The target was a GCN5-related N-acetyltransferase from Pseudovibrio: MFPELKTDRLTLRQFKHTDLEPLCTHINNFAVVKTLAMVPYPYTKADGKWWINFCRTTPLSEKIAWVVEGPAGFSGAITLMKLQSGKPILGYWLAEHLWGKGYMREAAEAVTAYGFETLKLPTIYTSALEENPTSLRVLNKLGFREVGRGFSTPRSREGETLPNVSLSLTKEQWAERLTIA

The starting design was a 75-residue minibinder: SMSREEMIEEILELMKKYDVDMSAVDGWATLEGPKSDSAGLTEEESRKKLEKFSDEELRTALKYLRYYVAALEKQ

Computed backbone of the complex, before any changes:
């Protein structure tokens, strides 16, 4: 049973094979992929077919990949991965034309709530490049705190070594930010 | 636990039975997505590639290939 989530404006659902075209259209954009660690550029249909199959066939106990579906349809993806490792990782992206509307924060609030309340995760991890201050601000507003610094070479930027921030959010930190006083 | 040879043989058997290309298997071994230089390989070419995998790459590839097969059999 795929754990579909709904927010005010979004449906977070399972990948479908028919998502191939909108996936490739929206992610095959260097502005989008240049901050993603594992996404190649240019992004081919072979990449998309592999990814959709990977998301649909990996057990939910290890990885849950949601399509972010907004008012106009396929908008991006958000994933909890390595769920069995003790250090589950949050990853996400949105189509460029949908940036600046609060969609990623809205989606991530739903996914982190699911991770803490339903999956009973003690901590969620993520990372972002220093050059991506918008993502870092979103993560900070969700309650994520820096736990380390290092370097990353995004797959679309072979040969570049870029400063990277590692962040985590504990269940306790998450619960504190939900306090309405 | 499985030897390297046992893992390679199972990977090759499942690839053949379920028509899985080596490019996908290579992608699972690294979690980086399909590898174009592994696309369309013969069984012998695929075996040679698998023999160069680390033990961890073999275990990872076999793990995700088994997940893929299990998902297909539930359809």
């Amino acid at each position: 049973m795929f754990p579909e989530l709904k927010t005010d404006r979004l449906t977070l659902r399972q990948f479908k094979h028919t998502d191939l075209e909108p996936l490739c259209t929206h992610i095959n954009n260097f502005a989008v992929v240049k901050t993603l660690a594992m996404v190649p550029y240019p992004y081919t249909k072979a990449d998309g077919k592999w990814w959709i199959n990977f998301c649909r066939t990996t057990p939910l106990s290890e990885k849950i990949a949601w399509v972010v579906e907004g008012p106009a349809g396929f908008s991006g993806a958000i994933t909890l991965m390595k769920l069995q490792s003790g250090k589950p990782i949050l990853g996400y992206w949105l189509a460029e034309h949908l940036w600046g509307k609060g969609y990623m924060r809205e989606a991530a609030e739903a996914v982190t709530a699911y991770g803490f309340e339903t999956l009973k995760l003690p901590t969620i991890y993520t990372s972002a490049l220093e050059e991506n201050p918008t993502s870092l601000r979103v993560l900070n507003k969700l309650g994520f705190r820096e736990v380390g610094r290092g370097f990353s070479t995004p797959r679309s930027r072979e040969g570049e070594t870029l400063p990277n921030v590692s962040l985590s959010l504990t269940k306790e930190q998450w619960a504190e930010r939900l306090t309405i006083a | 636990s499985m030897s390297r040879e046992e893992m390679i043989e199972e990977i090759l058997e499942l690839m053949k039975k379920y028509d899985v290309d080596m490019s996908a298997v290579d992608g699972w071994a690294t979690l980086e997505g399909p590898k174009s230089d592994s696309a369309g390989l013969t069984e012998e070419e695929s075996r040679k590639k698998l023999e160069k995998f680390s033990d961890e790459e073999l275990r990872t590839a076999l793990k995700y290939l088994r997940y893929y097969v299990a998902a297909l059999e539930k359809q």

The site centred on the target's helical residues A46, D47, W50, N53, F54 and T57, flanked by loop residues M38, T58, P59, E62 and R155. The binder's second helix and following loop covered the aromatic pair W50 and F54, while its fourth helix reached toward E62. Nothing was tested at the bench: all structures and binding effects were computed.

## Candidate 1: helix 4

With K63->R, Y64->L and Y67->D, recognition of the target was predicted to deteriorate sharply from the starting design, which remained the current lead. No reliable pose emerged. All three original residues had engaged the target's E62, K63 through a salt bridge and the tyrosines through hydrogen bonds. Leucine cannot donate that bond, and aspartate would probably repel the glutamate.

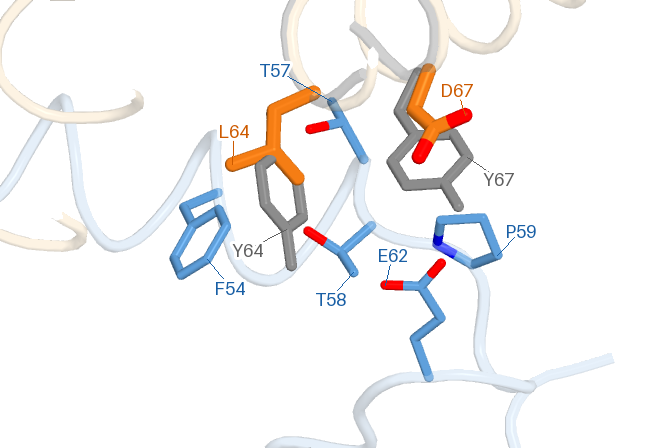
Y67->D and Y64->L overlaid on the earlier pose near target F54, P59 and E62, with old side chains gray, new ones orange and target residues blue. Dashes in these pictures mark polar contacts in a single prediction; a bond that most other predictions lack is treated as absent in the text.

## Candidate 2: around F54

The variant with G27->S, L31->F, E32->Q and Y64->E seemingly had far lower predicted affinity than the current lead, and could not be placed confidently. L31 and Y64 had both rested against the target's F54. Glutamate at 64 would trade an aromatic contact for a negative charge near the target's E62, one plausible cause among several.

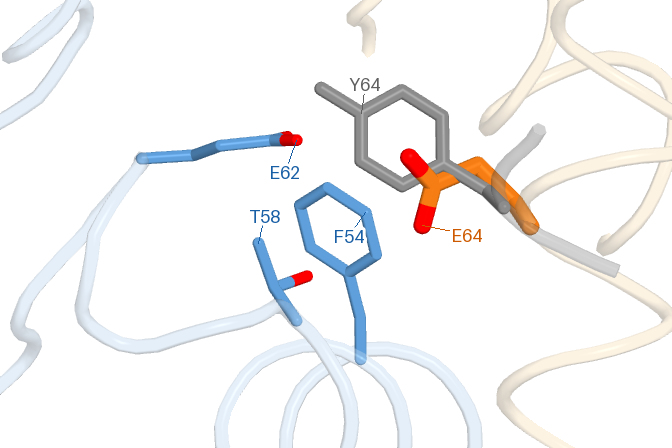
Y64->E beside target F54, T58 and E62.

## Candidate 3: positions 28, 33 and 68

Combining W28->I, G33->E and Y68->S gave what looked, in the model, like a much worse binder, with no dependable pose. W28 had spanned the target's W50 and F54, which the smaller isoleucine might cover poorly. G33 and Y68 had only grazed the target, though replacing a loop glycine can strain the backbone.

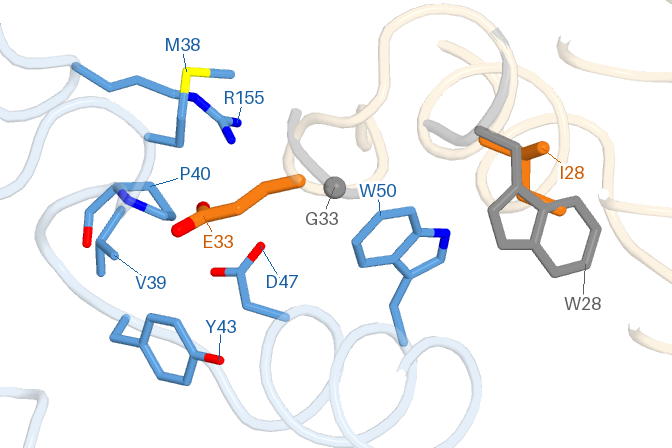
G33->E and W28->I overlaid on the earlier pose near target M38, D47, W50 and R155.

## Candidate 4: positions 15 and 32

M15->Q with E32->Y improved predicted affinity, and this candidate became the current lead. Tyrosine kept E32's contact with the target's M38 and backbone hydrogen bond to R155, and also packed against R155. An aromatic face suits arginine's flat guanidinium group. The binder's K35 also no longer sat near that like charge. Position 15 made no lasting contact either way, but its contribution was not tested separately.

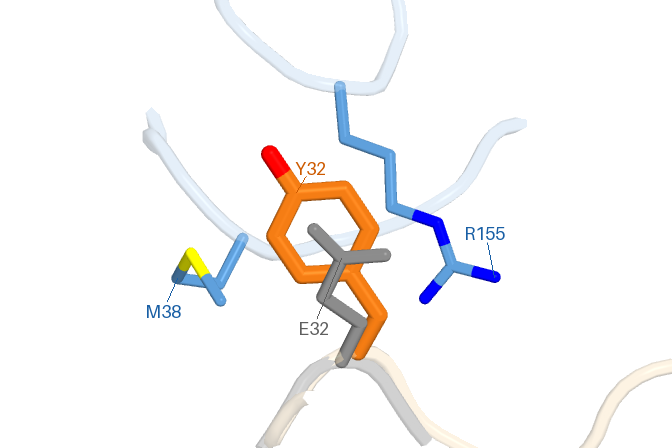
E32->Y beside target M38 and R155.

## Candidate 5: two methionines

Owing to L31->M and Y68->M, the modelled complex weakened greatly. M31 still met the target's F54, as leucine had. However, Y68 had packed against the target's N53 in the current lead, whereas M68 merely brushed T57. The binder's Y32 also lost its backbone hydrogen bond to R155, suggesting that the loop had shifted.

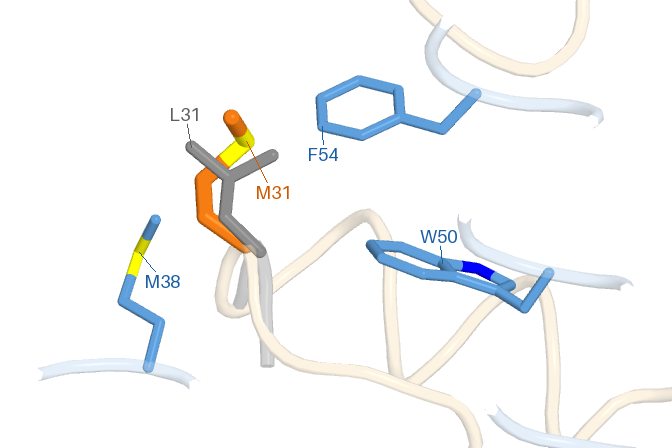
L31->M among target M38, W50 and F54.

## Candidate 6: positions 34, 68 and 71

Carrying P34->V, Y68->L and A71->M, the binder was predicted to interact far more weakly than the current lead, and its placement was uncertain. P34 had nestled against the target's A46, D47 and W50, and valine lacks its backbone-stiffening ring. Leucine might also miss the target's N53, while methionine might crowd T57, where alanine had fitted.

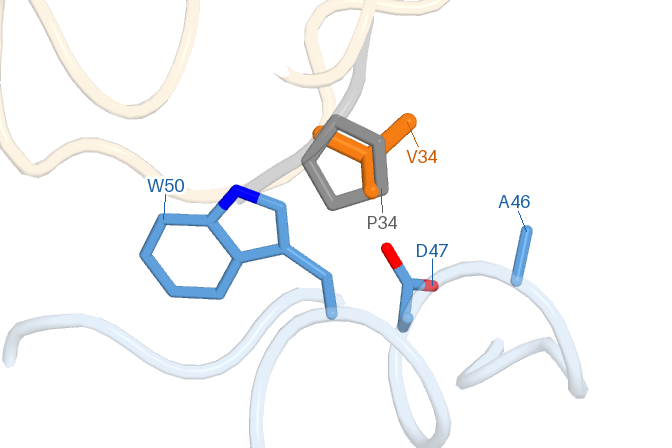
P34->V beside target A46, D47 and W50.

## Candidate 7: positions 63 and 71

If K63->F and A71->P were made, recognition was expected to deteriorate severely. No trustworthy pose was found. Phenylalanine cannot replace lysine's salt bridge to the target's E62, and proline could distort the binder's helix where it met T57.

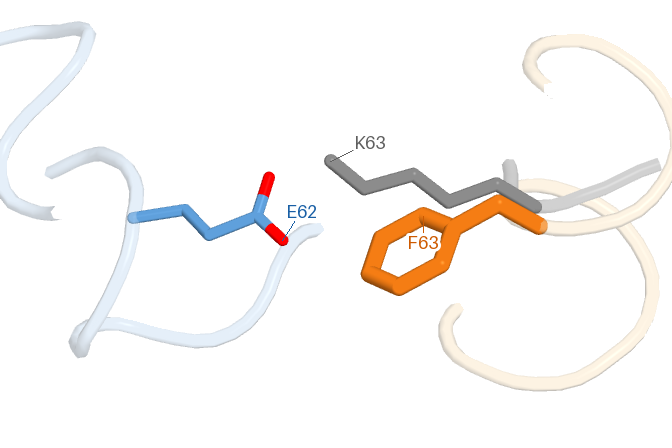
K63->F overlaid on the earlier pose near target E62.

## Candidate 8: along helix 4

With Y64->L, Y68->E and A71->H, computed affinity appeared far below the current lead's, and the pose was unresolved. The original residues had lain against the target's F54, N53 and T57, respectively. Removing two rings and enlarging the alanine probably spoiled that fit, and leucine could not preserve Y64's hydrogen bond to the target's E62.

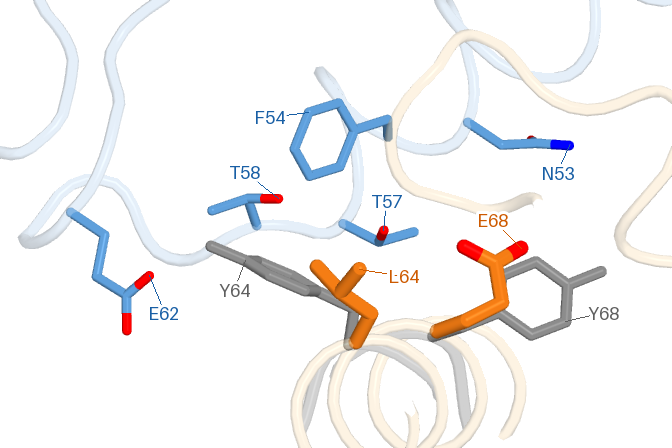
Y64->L and Y68->E overlaid on the earlier pose near target N53, F54, T57 and E62.

## Candidate 9: positions 24, 28 and 35

The A24->V, W28->Y and K35->N variant looked like a better binder in the model and became the current lead. Valine retained the backbone hydrogen bond to the target's W50 and added packing against it, plausibly through its extra methyl groups. Tyrosine covered the target's W50 and F54 as tryptophan had. Neither K35 nor N35 made steady contact. The gain belonged to the three mutations together.

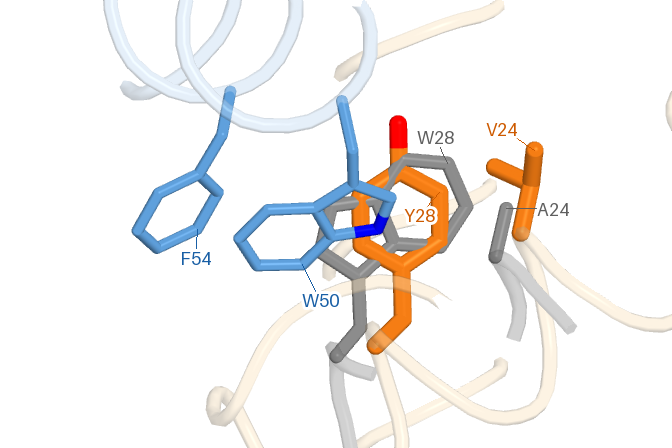
W28->Y and A24->V beside target W50 and F54.

## Candidate 10: positions 28, 34, 59 and 67

Together, Y28->F, P34->D, R59->E and Y67->R greatly weakened predicted affinity and left no convincing pose. Phenylalanine kept a ring at 28, and the binder's R59 had made no steady contact. Likelier liabilities were placing aspartate near the target's acidic D47 and removing Y67's ring from the target's P59 and E62.

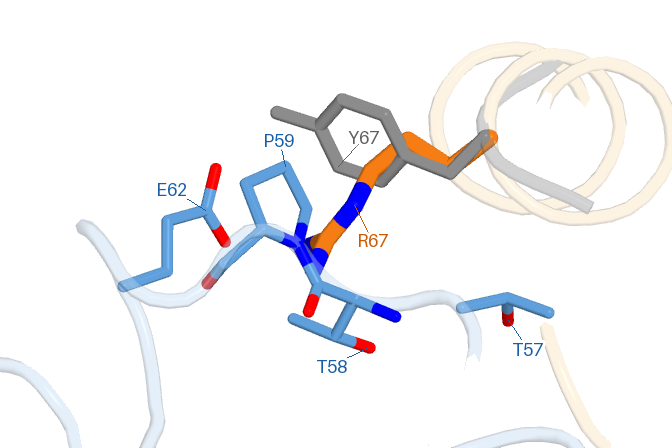
Y67->R overlaid on the earlier pose near target T57, T58, P59 and E62.

## Candidate 11: positions 27, 32, 33 and 71

Through G27->W, Y32->D, G33->L and A71->N, the computed complex became much weaker, with no reliable arrangement. Both glycines had skimmed the target's W50, so bulky replacements may have lacked room. Aspartate could attract the target's R155 but offered little of tyrosine's packing surface, and asparagine altered the small contact with T57.

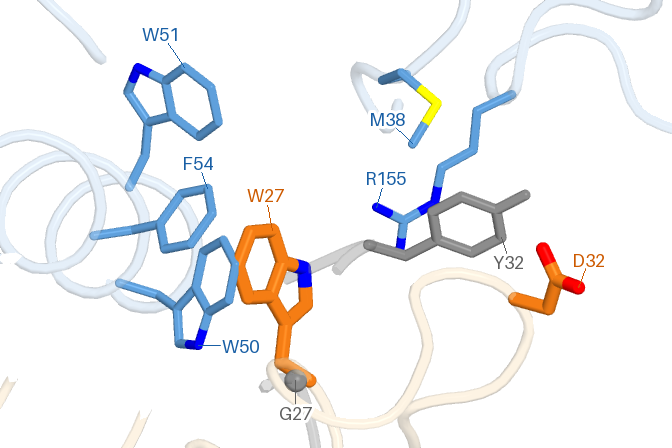
Y32->D and G27->W overlaid on the earlier pose near target M38, W50, F54 and R155.

## Candidate 12: the loop and position 68

Carrying L31->I, Y32->K, P34->A and Y68->E, the binder formed a far weaker predicted interaction than the current lead. I31 and K32 preserved their predecessors' contacts, although lysine brought positive charge to the target's R155. A34 still touched the target's W50 but lost A46 and D47, and E68 only grazed N53 and T57. A new hydrogen bond from the binder's Y28 to the target's N53 apparently could not compensate.

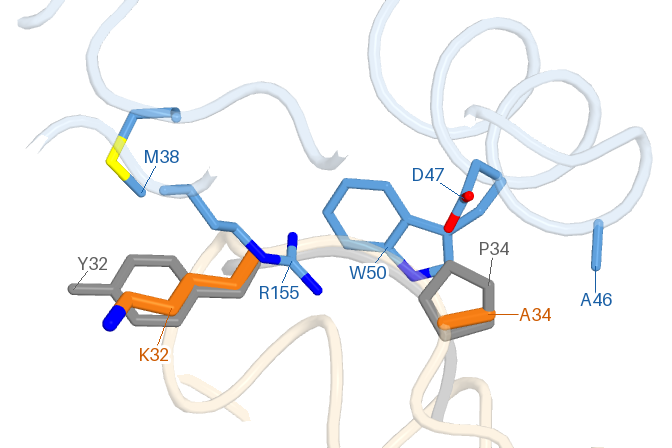
P34->A and Y32->K near target M38, A46, D47, W50 and R155.

## Candidate 13: away from the interface

With S36->P, E45->Q, E57->Q and T60->N in the binder, recognition was predicted to improve, making this the current lead. None of these positions touched the target steadily before or after, so the contacts did not explain the gain. Proline may have stiffened the loop, or removing two negative charges may have helped.

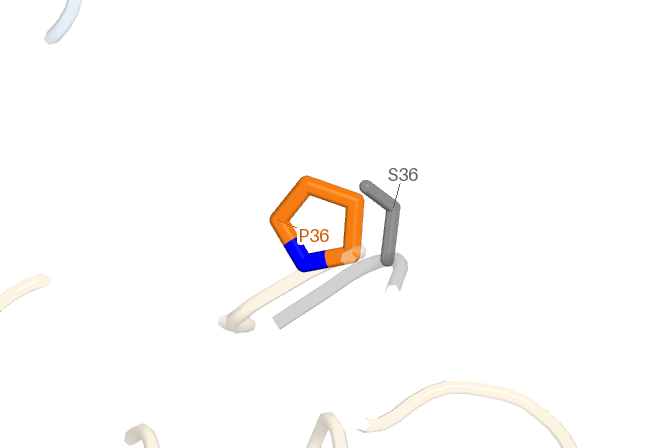
S36->P, with no target residue close enough to be drawn.

## Candidate 14: positions 28, 63 and 67

The Y28->H, K63->R and Y67->R variant seemingly had much lower modelled affinity than the current lead, and its pose was doubtful. Histidine offered a smaller, more polar ring to the target's W50 and F54. Arginines could in principle pair with the target's E62, but might not reproduce the fit of lysine and tyrosine.

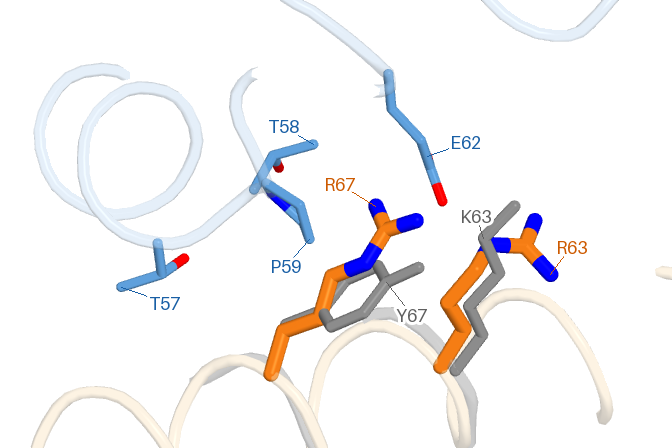
Y67->R and K63->R overlaid on the earlier pose near target P59 and E62.

## Candidate 15: positions 24, 31, 32 and 64

With V24->G, L31->M, Y32->D and Y64->E, the design looked like a far worse binder by prediction and had no credible pose. Glycine removed the side chain that had met the target's W50. Both acids replaced packing rings, one at the target's M38 and R155, the other at F54, so lost surface probably mattered.

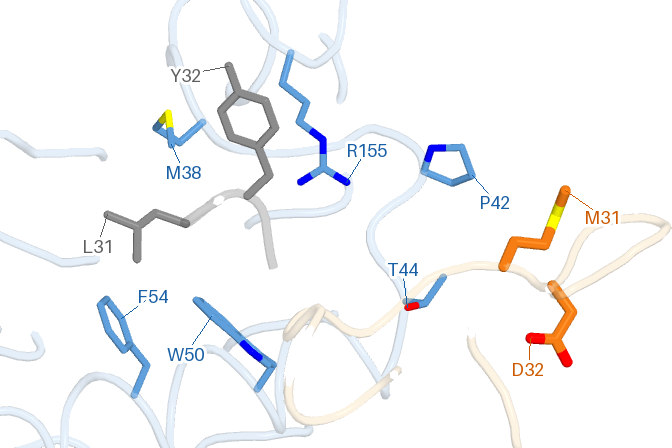
L31->M and Y32->D overlaid on the earlier pose near target M38, W50, F54 and R155.

## Candidate 16: positions 67 and 71

Y67->R with A71->G weakened predicted affinity substantially. Arginine still packed on the target's P59 and replaced tyrosine's hydrogen bond to E62 with a salt bridge. However, the binder's K63 lost its own bridge to E62, suggesting competition for one partner. Glycine gave up the contact with the target's T57 and may have loosened the helix.

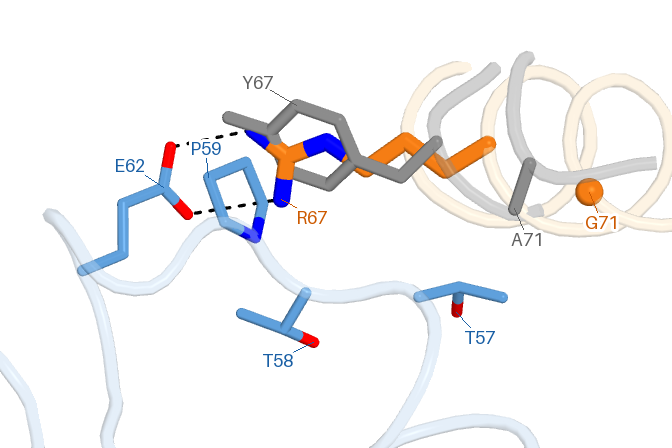
Y67->R and A71->G near target T57, T58, P59 and E62.

## What the target wanted

Candidate 13 was the best overall, with a confidently modelled interface and far better predicted binding than the start. It carried the mutations of candidates 4, 9 and 13: SMSREEMIEEILELQKKYDVDMSVVDGYATLYGPNPDSAGLTEEQSRKKLEKFSDEQLRNALKYLRYYVAALEKQ

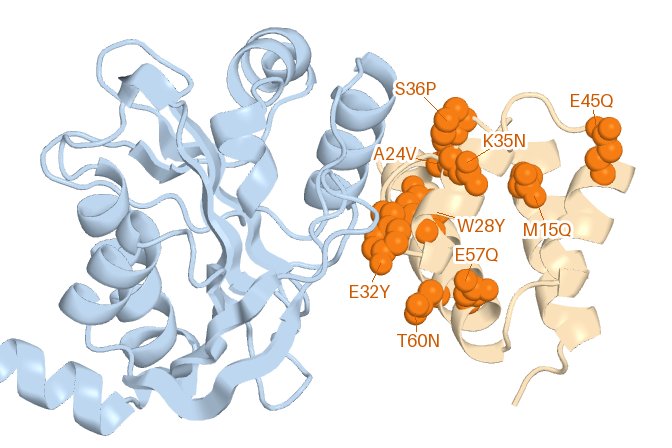
The final complex, with the target pale blue, the binder pale orange and side chains differing from the start as orange spheres.

The predictions favored covering the target's W50 and F54 with a compact hydrophobic valine at binder position 24, an aromatic ring at 28 and leucine at 31. In the loop, they favored tyrosine at 32 against the target's M38 and R155, and proline at 34 against A46, D47 and W50.

On helix 4, they favored lysine at 63 and hydrogen-bonding tyrosines at 64 and 67 around the target's E62, with those rings resting on F54 and P59. Tyrosine at 68 suited the target's N53, and a small alanine at 71 suited T57.

They disfavored swapping these tyrosines for charged or non-aromatic residues, enlarging the glycines at 27 and 33, and replacing P34 or A71. Because every candidate combined mutations, these preferences remained inferences from groups of changes.